Designing a nanobody against a DUF2158 domain-containing protein

The surface covered by this nanobody had two parts: a helical stretch displaying methionine, phenylalanine and alanine side chains, and neighboring strands offering hydrogen-bonding partners. It belonged to a DUF2158 domain-containing protein from Bacteroidota. All structures and binding effects described here were model predictions, and experiments might tell a different story.

Target sequence: MQYKAGDKVQLISGGPEMTVKGVLGTDELTKMENFALRNSGGSDGDVYCQWFNGTKLEGGVFKPKMLKKLE

Starting nanobody sequence: QVQLQESGGGLVQPGGSLRLSCAASGSFSSNTIDGWYRQAPGKQRELVAAIDSSGNRFYADSVKGRFTISRDNAKNTVYLQMNSLKPEDTAVYYCTAFLILTSRFYWGQGTQVTVSS

Backbone model:
Amino acid sequence: MQYKAGDKVQLISGGPEMTVKGVLGTDELTKMENFALRNSGGSDGDVYCQWFNGTKLEGGVFKPKMLKKLE
Amino acid sequence: QVQLQESGGGLVQPGGSLRLSCAASGSFSSNTIDGWYRQAPGKQRELVAAIDSSGNRFYADSVKGRFTISRDNAKNTVYLQMNSLKPEDTAVYYCTAFLILTSRFYWGQGTQVTVSS
Repeated sequence: MQYKAGDKVQLISGGPEMTVKGVLGTDELTKMENFALRNSGGSDGDVYCQWFNGTKLEGGVFKPKMLKKLE
Repeated sequence: QVQLQESGGGLVQPGGSLRLSCAASGSFSSNTIDGWYRQAPGKQRELVAAIDSSGNRFYADSVKGRFTISRDNAKNTVYLQMNSLKPEDTAVYYCTAFLILTSRFYWGQGTQVTVSS
């Protein structure tokens, strides 16, 4: 499955619409982002997503199989 | 809001040492990564070193074995110890705080390091 920066996604189980910031281990993320995510339990190929909870921006890293594309 | 202030830059001979400091004021959300970038004239800014809250460290290949990043949590200060300096290390050095959850950087104003014989 291919996700790329800018994709709209959602957890298969539901929840908010999320935007893909980039895929871990690719040039879509900076060296700093890759460093941080790898050391927080992320694996290359995982998808870094952001979403709003009200006005609060939140982020997380998800396995590709947990996500579905919207649209 | 976060403010970062670098100090410790200057002119040094090749083979010499400098220690840069980055004092932070204000408050952060969790998952903050501290780091140093540098930018030489005519070049893109590059990540030099980073340290996360667990003490994991990153170094650019060009500085491994010569530079050491560290943090003093009591002083809210991050250091970059630069040993065996080379003319190629000449650059403006910027400290940064990076908030992974929002992919946001806070930057200092920069401090000049010049390595010249």

Residues are numbered sequentially along each chain, without an antibody numbering scheme. Each variant was built on the current lead, the best design up to that point, and compared with it.

The first variant had arginine in place of Thr96, a CDR3 residue that only grazed target Met32. Predicted affinity decreased, and no reliable binding pose emerged. A long, charged side chain may have been difficult to fit beside the nonpolar methionine.

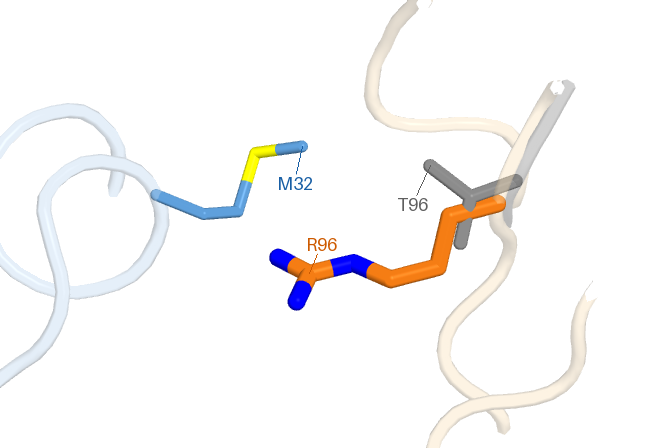
Arginine in place of Thr96 near target Met32, laid onto the earlier design's pose, with the old side chain gray, the new one orange and the target blue. These views use one predicted model apiece and draw its polar contacts as dashes; the text goes by what most predictions agree on, which may be fewer bonds.

In CDR1, threonine was put in place of Ile33, which rested against target Met32, Phe35 and Ala36. This variant was expected to be a much stronger binder and became the current lead. Threonine kept all three contacts, while the surroundings shifted. Binder Asp52 gained a hydrogen bond to target Asn39, and binder Thr96 and Phe98 gained packing, although CDR3 lost hydrogen bonds to target Gln50 and Glu33. The smaller, more polar residue may have let the nanobody settle differently on the helix.

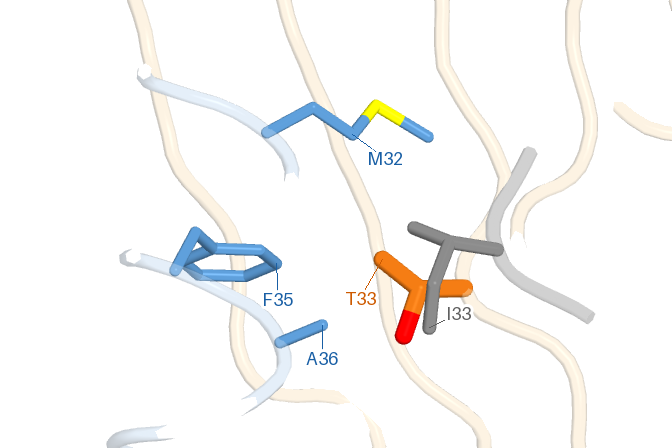
Threonine in place of Ile33, with target Met32, Phe35 and Ala36.

Valine was next placed at both Thr33, on that helical patch, and Thr102, a CDR3 residue at the fringe of target Leu57, Glu58 and Gly59. The pair was predicted to be deleterious. Val33 kept the same partners, and Val102 packed against target Leu57 and made a backbone hydrogen bond to target Gln50, but binder Asp52 lost its bond to target Asn39. Valine resembles threonine without the hydroxyl, so polarity may have mattered at either site.

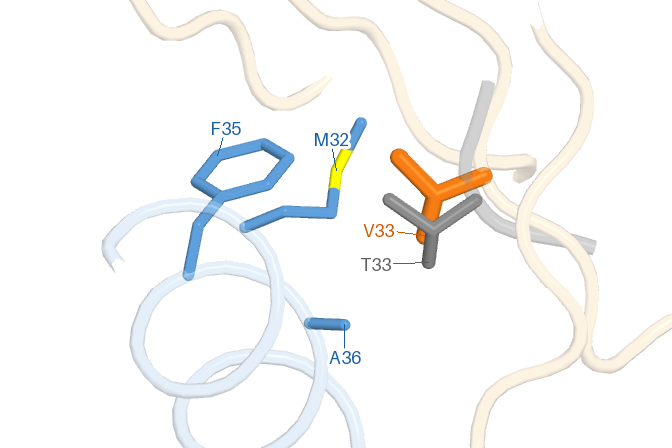
Valine in place of Thr33, with target Met32, Phe35 and Ala36.

Threonine in place of Asp52 removed the CDR2 carboxylate that hydrogen-bonded to target Asn39. The mutation was predicted to be neutral. Thr52 lay against target Phe35 and Asn39, and binder Asn56 took over the hydrogen bond, perhaps compensating for the loss.

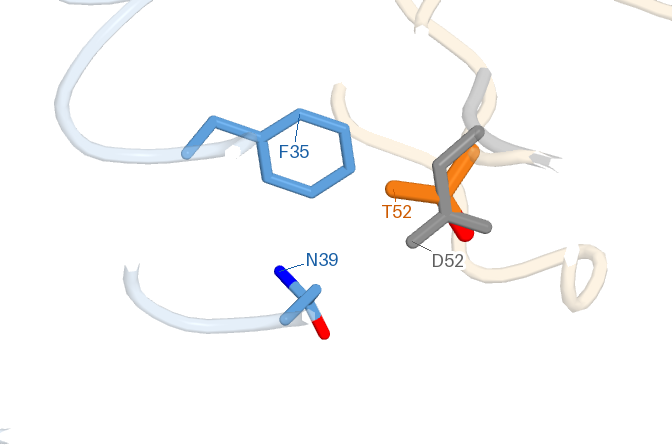
Threonine in place of Asp52, with target Phe35 and Asn39.

Another variant combined lysine in place of Gly35, a CDR1 residue just within reach of target Met32, with tyrosine in place of Asn56, which contacted target Phe35 and Asn39. It was predicted to bind far worse, and the complex could not be modelled with confidence. Both mutations added bulk near the helix, and either might have crowded it.

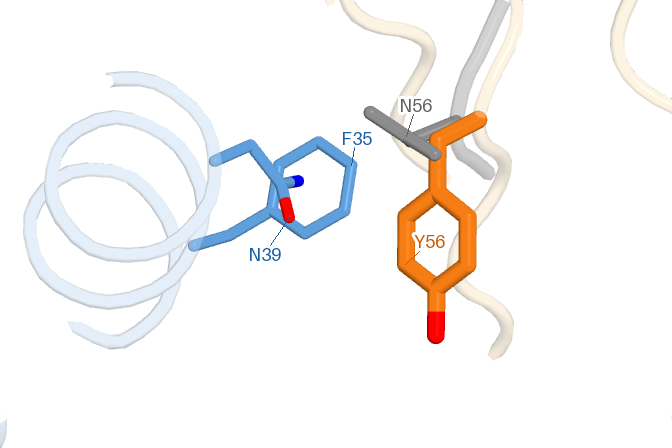
Tyrosine in place of Asn56, laid onto the earlier design's pose, with target Phe35 and Asn39.

Glutamate was tried in place of Ser103, a CDR3 residue that hydrogen-bonded to target Gln50 and touched target Leu57. Predicted affinity decreased sharply, with no dependable pose. The longer, acidic side chain may have lacked room or been repelled by target Glu33.

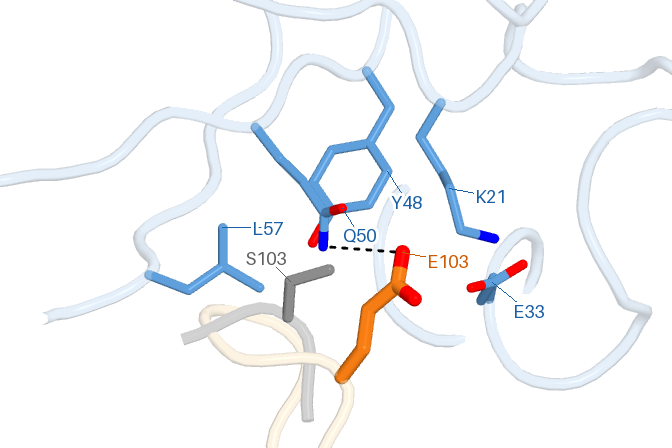
Glutamate in place of Ser103, with target Lys21, Glu33, Tyr48, Gln50 and Leu57.

Two CDR3 mutations followed together: serine in place of Leu101, whose backbone hydrogen-bonded to that of target Gly59, and asparagine in place of Phe105, which leaned on target Met32 and Glu33. The combination was expected to enhance affinity, and both were carried forward. Ser101 preserved the backbone bond, while Asn105 formed a hydrogen bond to target Glu33. An amide plausibly suited that carboxylate better than an aromatic ring did, though neither mutation was tested alone.

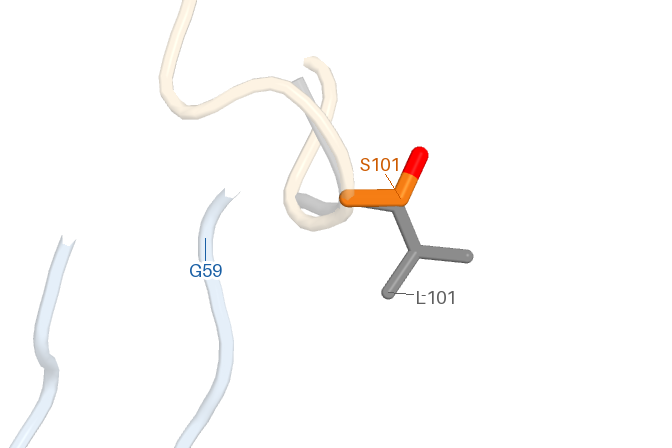
Serine in place of Leu101, with target Gly59.

Glycine then went in place of Ser103, which by now packed against target Tyr48 and Leu57 while bonding to target Gln50. Predicted affinity increased, making this the current lead. The Gly103 backbone hydrogen-bonded to target Lys21 and Tyr48, the backbone of binder Thr102 bonded to target Gln50, and binder Arg104 reached target Leu57. Lacking a side chain, glycine probably let the loop bring its backbone closer to the strands.

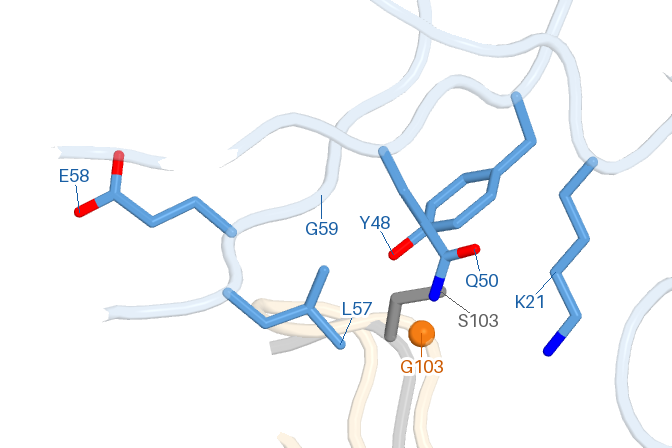
Glycine in place of Ser103, with target Lys21, Tyr48, Gln50, Leu57, Glu58 and Gly59.

Tyrosine in place of Arg57 altered a CDR2 residue that scarcely met target Phe35. The variant was predicted to bind about as well as the current lead, which was retained. Tyrosine remained equally peripheral, suggesting that this side chain contributed little.

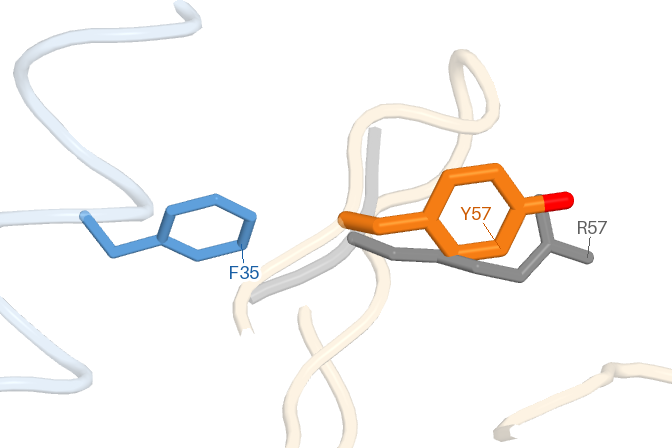
Tyrosine in place of Arg57, with target Phe35.

Phenylalanine was introduced in place of Thr102, whose backbone bonded to target Gln50. This variant was expected to be a much weaker binder. Phe102 only brushed target Leu57, Glu58 and Gly59, and both the Gln50 bond and the bond from binder Gly103 to target Lys21 disappeared. The ring may have displaced the loop.

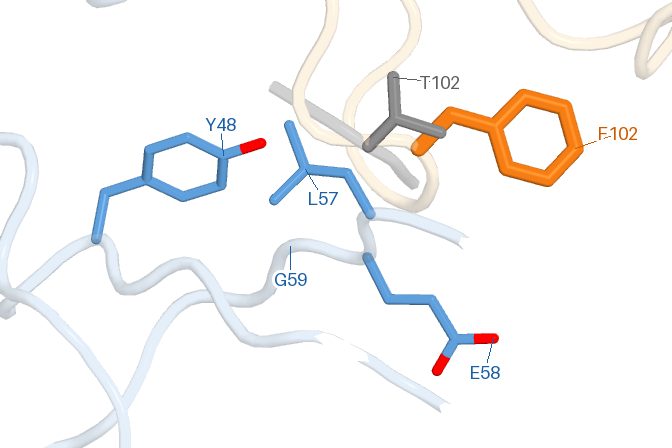
Phenylalanine in place of Thr102, with target Tyr48, Leu57, Glu58 and Gly59.

Serine in place of Thr102 changed the same Gln50-bonded residue. Predicted affinity was essentially unchanged, and threonine stayed. The backbone bond survived, so threonine's methyl group appeared dispensable.

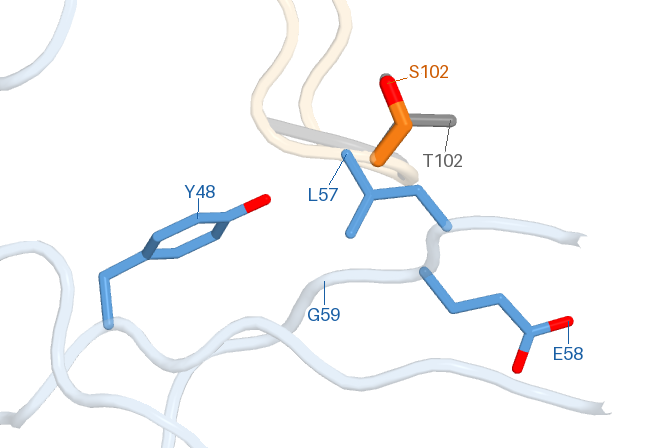
Serine in place of Thr102, with target Tyr48, Leu57, Glu58 and Gly59.

Back in CDR2, leucine was put in place of Asp52, the hydrogen-bonding partner of target Asn39. The predicted effect was neutral, and the mutation was not kept. Leu52 packed against target Phe35, Ala36 and Asn39, and framework Tyr37 of the binder bonded to the backbone of target Met32. As with threonine here, new contacts seemed to offset the lost bond.

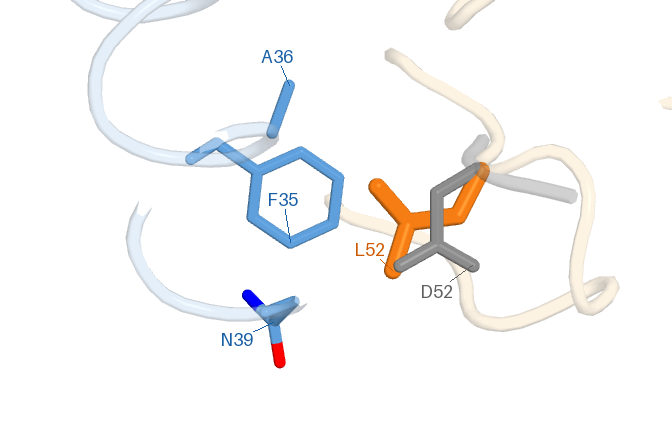
Leucine in place of Asp52, with target Phe35, Ala36 and Asn39.

Isoleucine in place of Leu99, a CDR3 residue in marginal contact with target Tyr48, was paired with leucine in place of the Gln50-bonded Thr102. Together they were expected to reduce affinity greatly. Ile99 remained marginal, while the hydrogen bonds to target Gln50 and Lys21 were lost. The resemblance to the Phe102 variant pointed toward Leu102, without excluding an effect of Ile99.

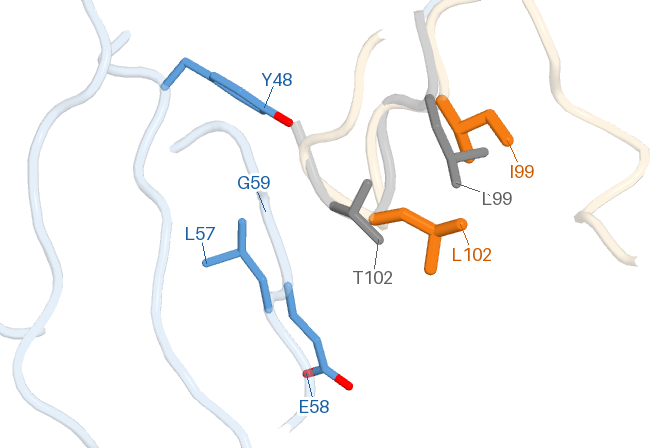
Leucine in place of Thr102 and isoleucine in place of Leu99, with target Tyr48, Leu57, Glu58 and Gly59.

Isoleucine was also placed alone at Thr102, beside target Gln50. The variant was predicted to bind much worse. Yet Ile102 kept the backbone bond and added packing against target Leu57, so the contacts did not explain the result. Across the variants, the position appeared to prefer a small side chain with a hydroxyl.

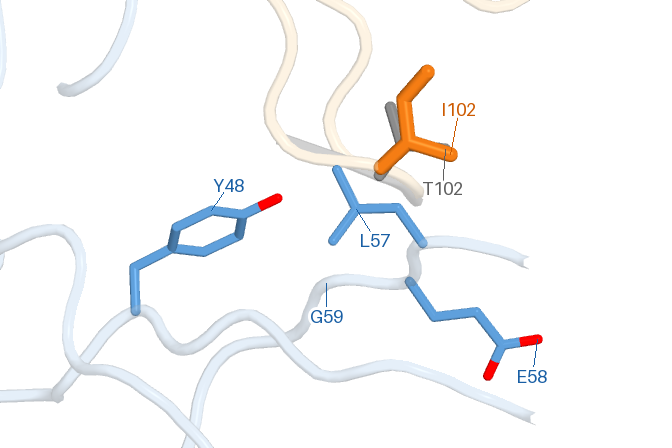
Isoleucine in place of Thr102, with target Tyr48, Leu57, Glu58 and Gly59.

Serine in place of Thr96, which packed against target Met32, was combined with tryptophan in place of Ala97, which hardly touched it. These mutations were predicted to be deleterious. Neither new residue made more than glancing contact with the methionine. Lost packing at position 96 or strain from the bulky tryptophan could have been responsible.

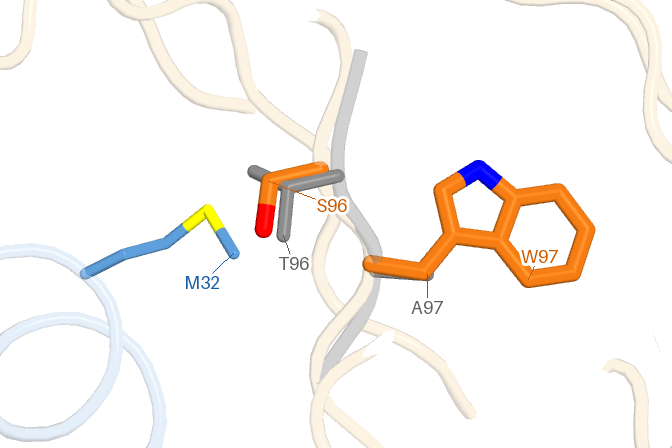
Serine in place of Thr96 and tryptophan in place of Ala97, with target Met32.

Serine was put in place of both Phe58, a CDR2 residue lying against target Phe35, and Gly103, whose backbone bonded to target Lys21 and Tyr48. Predicted affinity decreased. Ser58 still touched the phenylalanine, and Ser103 bonded to target Lys21 and Gln50, but binder Thr102 and Arg104 lost their contacts. This agreed with the earlier preference for glycine, although removing the aromatic ring may also have contributed.

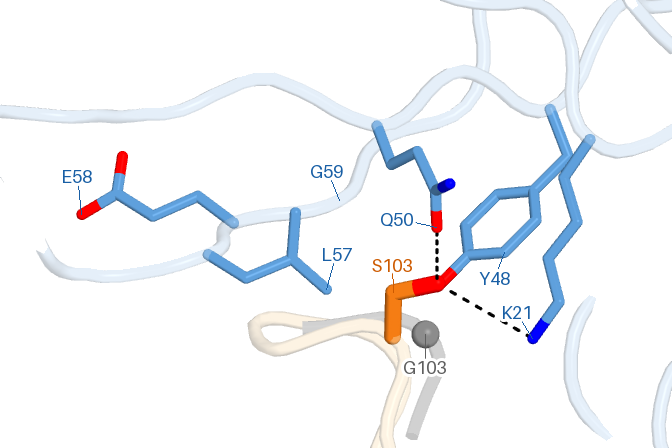
Serine in place of Gly103, with target Lys21, Tyr48, Gln50, Leu57, Glu58 and Gly59.

The best design overall carried threonine in place of Ile33, serine in place of Leu101, glycine in place of Ser103 and asparagine in place of Phe105. Its interface was modelled with confidence, and it was expected to be a far stronger binder than the starting nanobody.

Final nanobody sequence: QVQLQESGGGLVQPGGSLRLSCAASGSFSSNTTDGWYRQAPGKQRELVAAIDSSGNRFYADSVKGRFTISRDNAKNTVYLQMNSLKPEDTAVYYCTAFLISTGRNYWGQGTQVTVSS

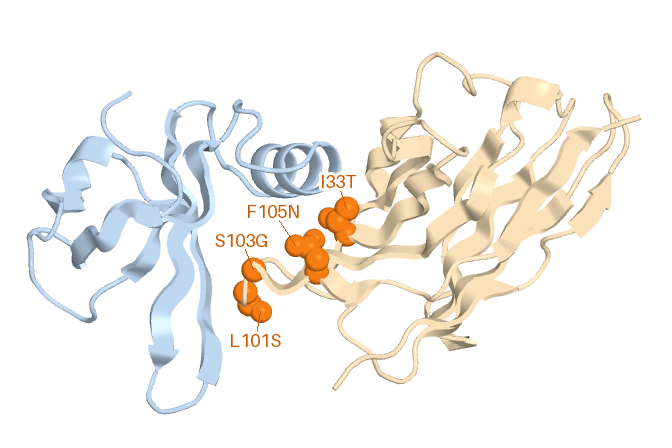
The final complex, with the target pale blue, the binder pale orange and the side chains that differ from the start as orange spheres.

The predictions favored a close fit over the target's helical Met32, Phe35, Ala36 and Leu37, supplied by binder Thr33, Tyr37, Leu47, Ala50, Phe58, Thr96, Phe98 and Ile100. Threonine was preferred to isoleucine at binder position 33, whereas positions 52 and 57 tolerated changes in chemistry. Variants adding bulk at binder positions 35 and 56, 96 or 97 were disfavored, though mostly as paired mutations.

Along the strands, the predictions favored a CDR3 whose backbone, from positions 100 to 103, could hydrogen-bond to target Tyr48, Gly59, Gln50 and Lys21. That meant threonine or serine at 102 and glycine at 103, with Ser101 and Asn105 favored as a pair and the asparagine bonding to target Glu33. The clearest things to avoid were large hydrophobic side chains at binder position 102 and glutamate at 103.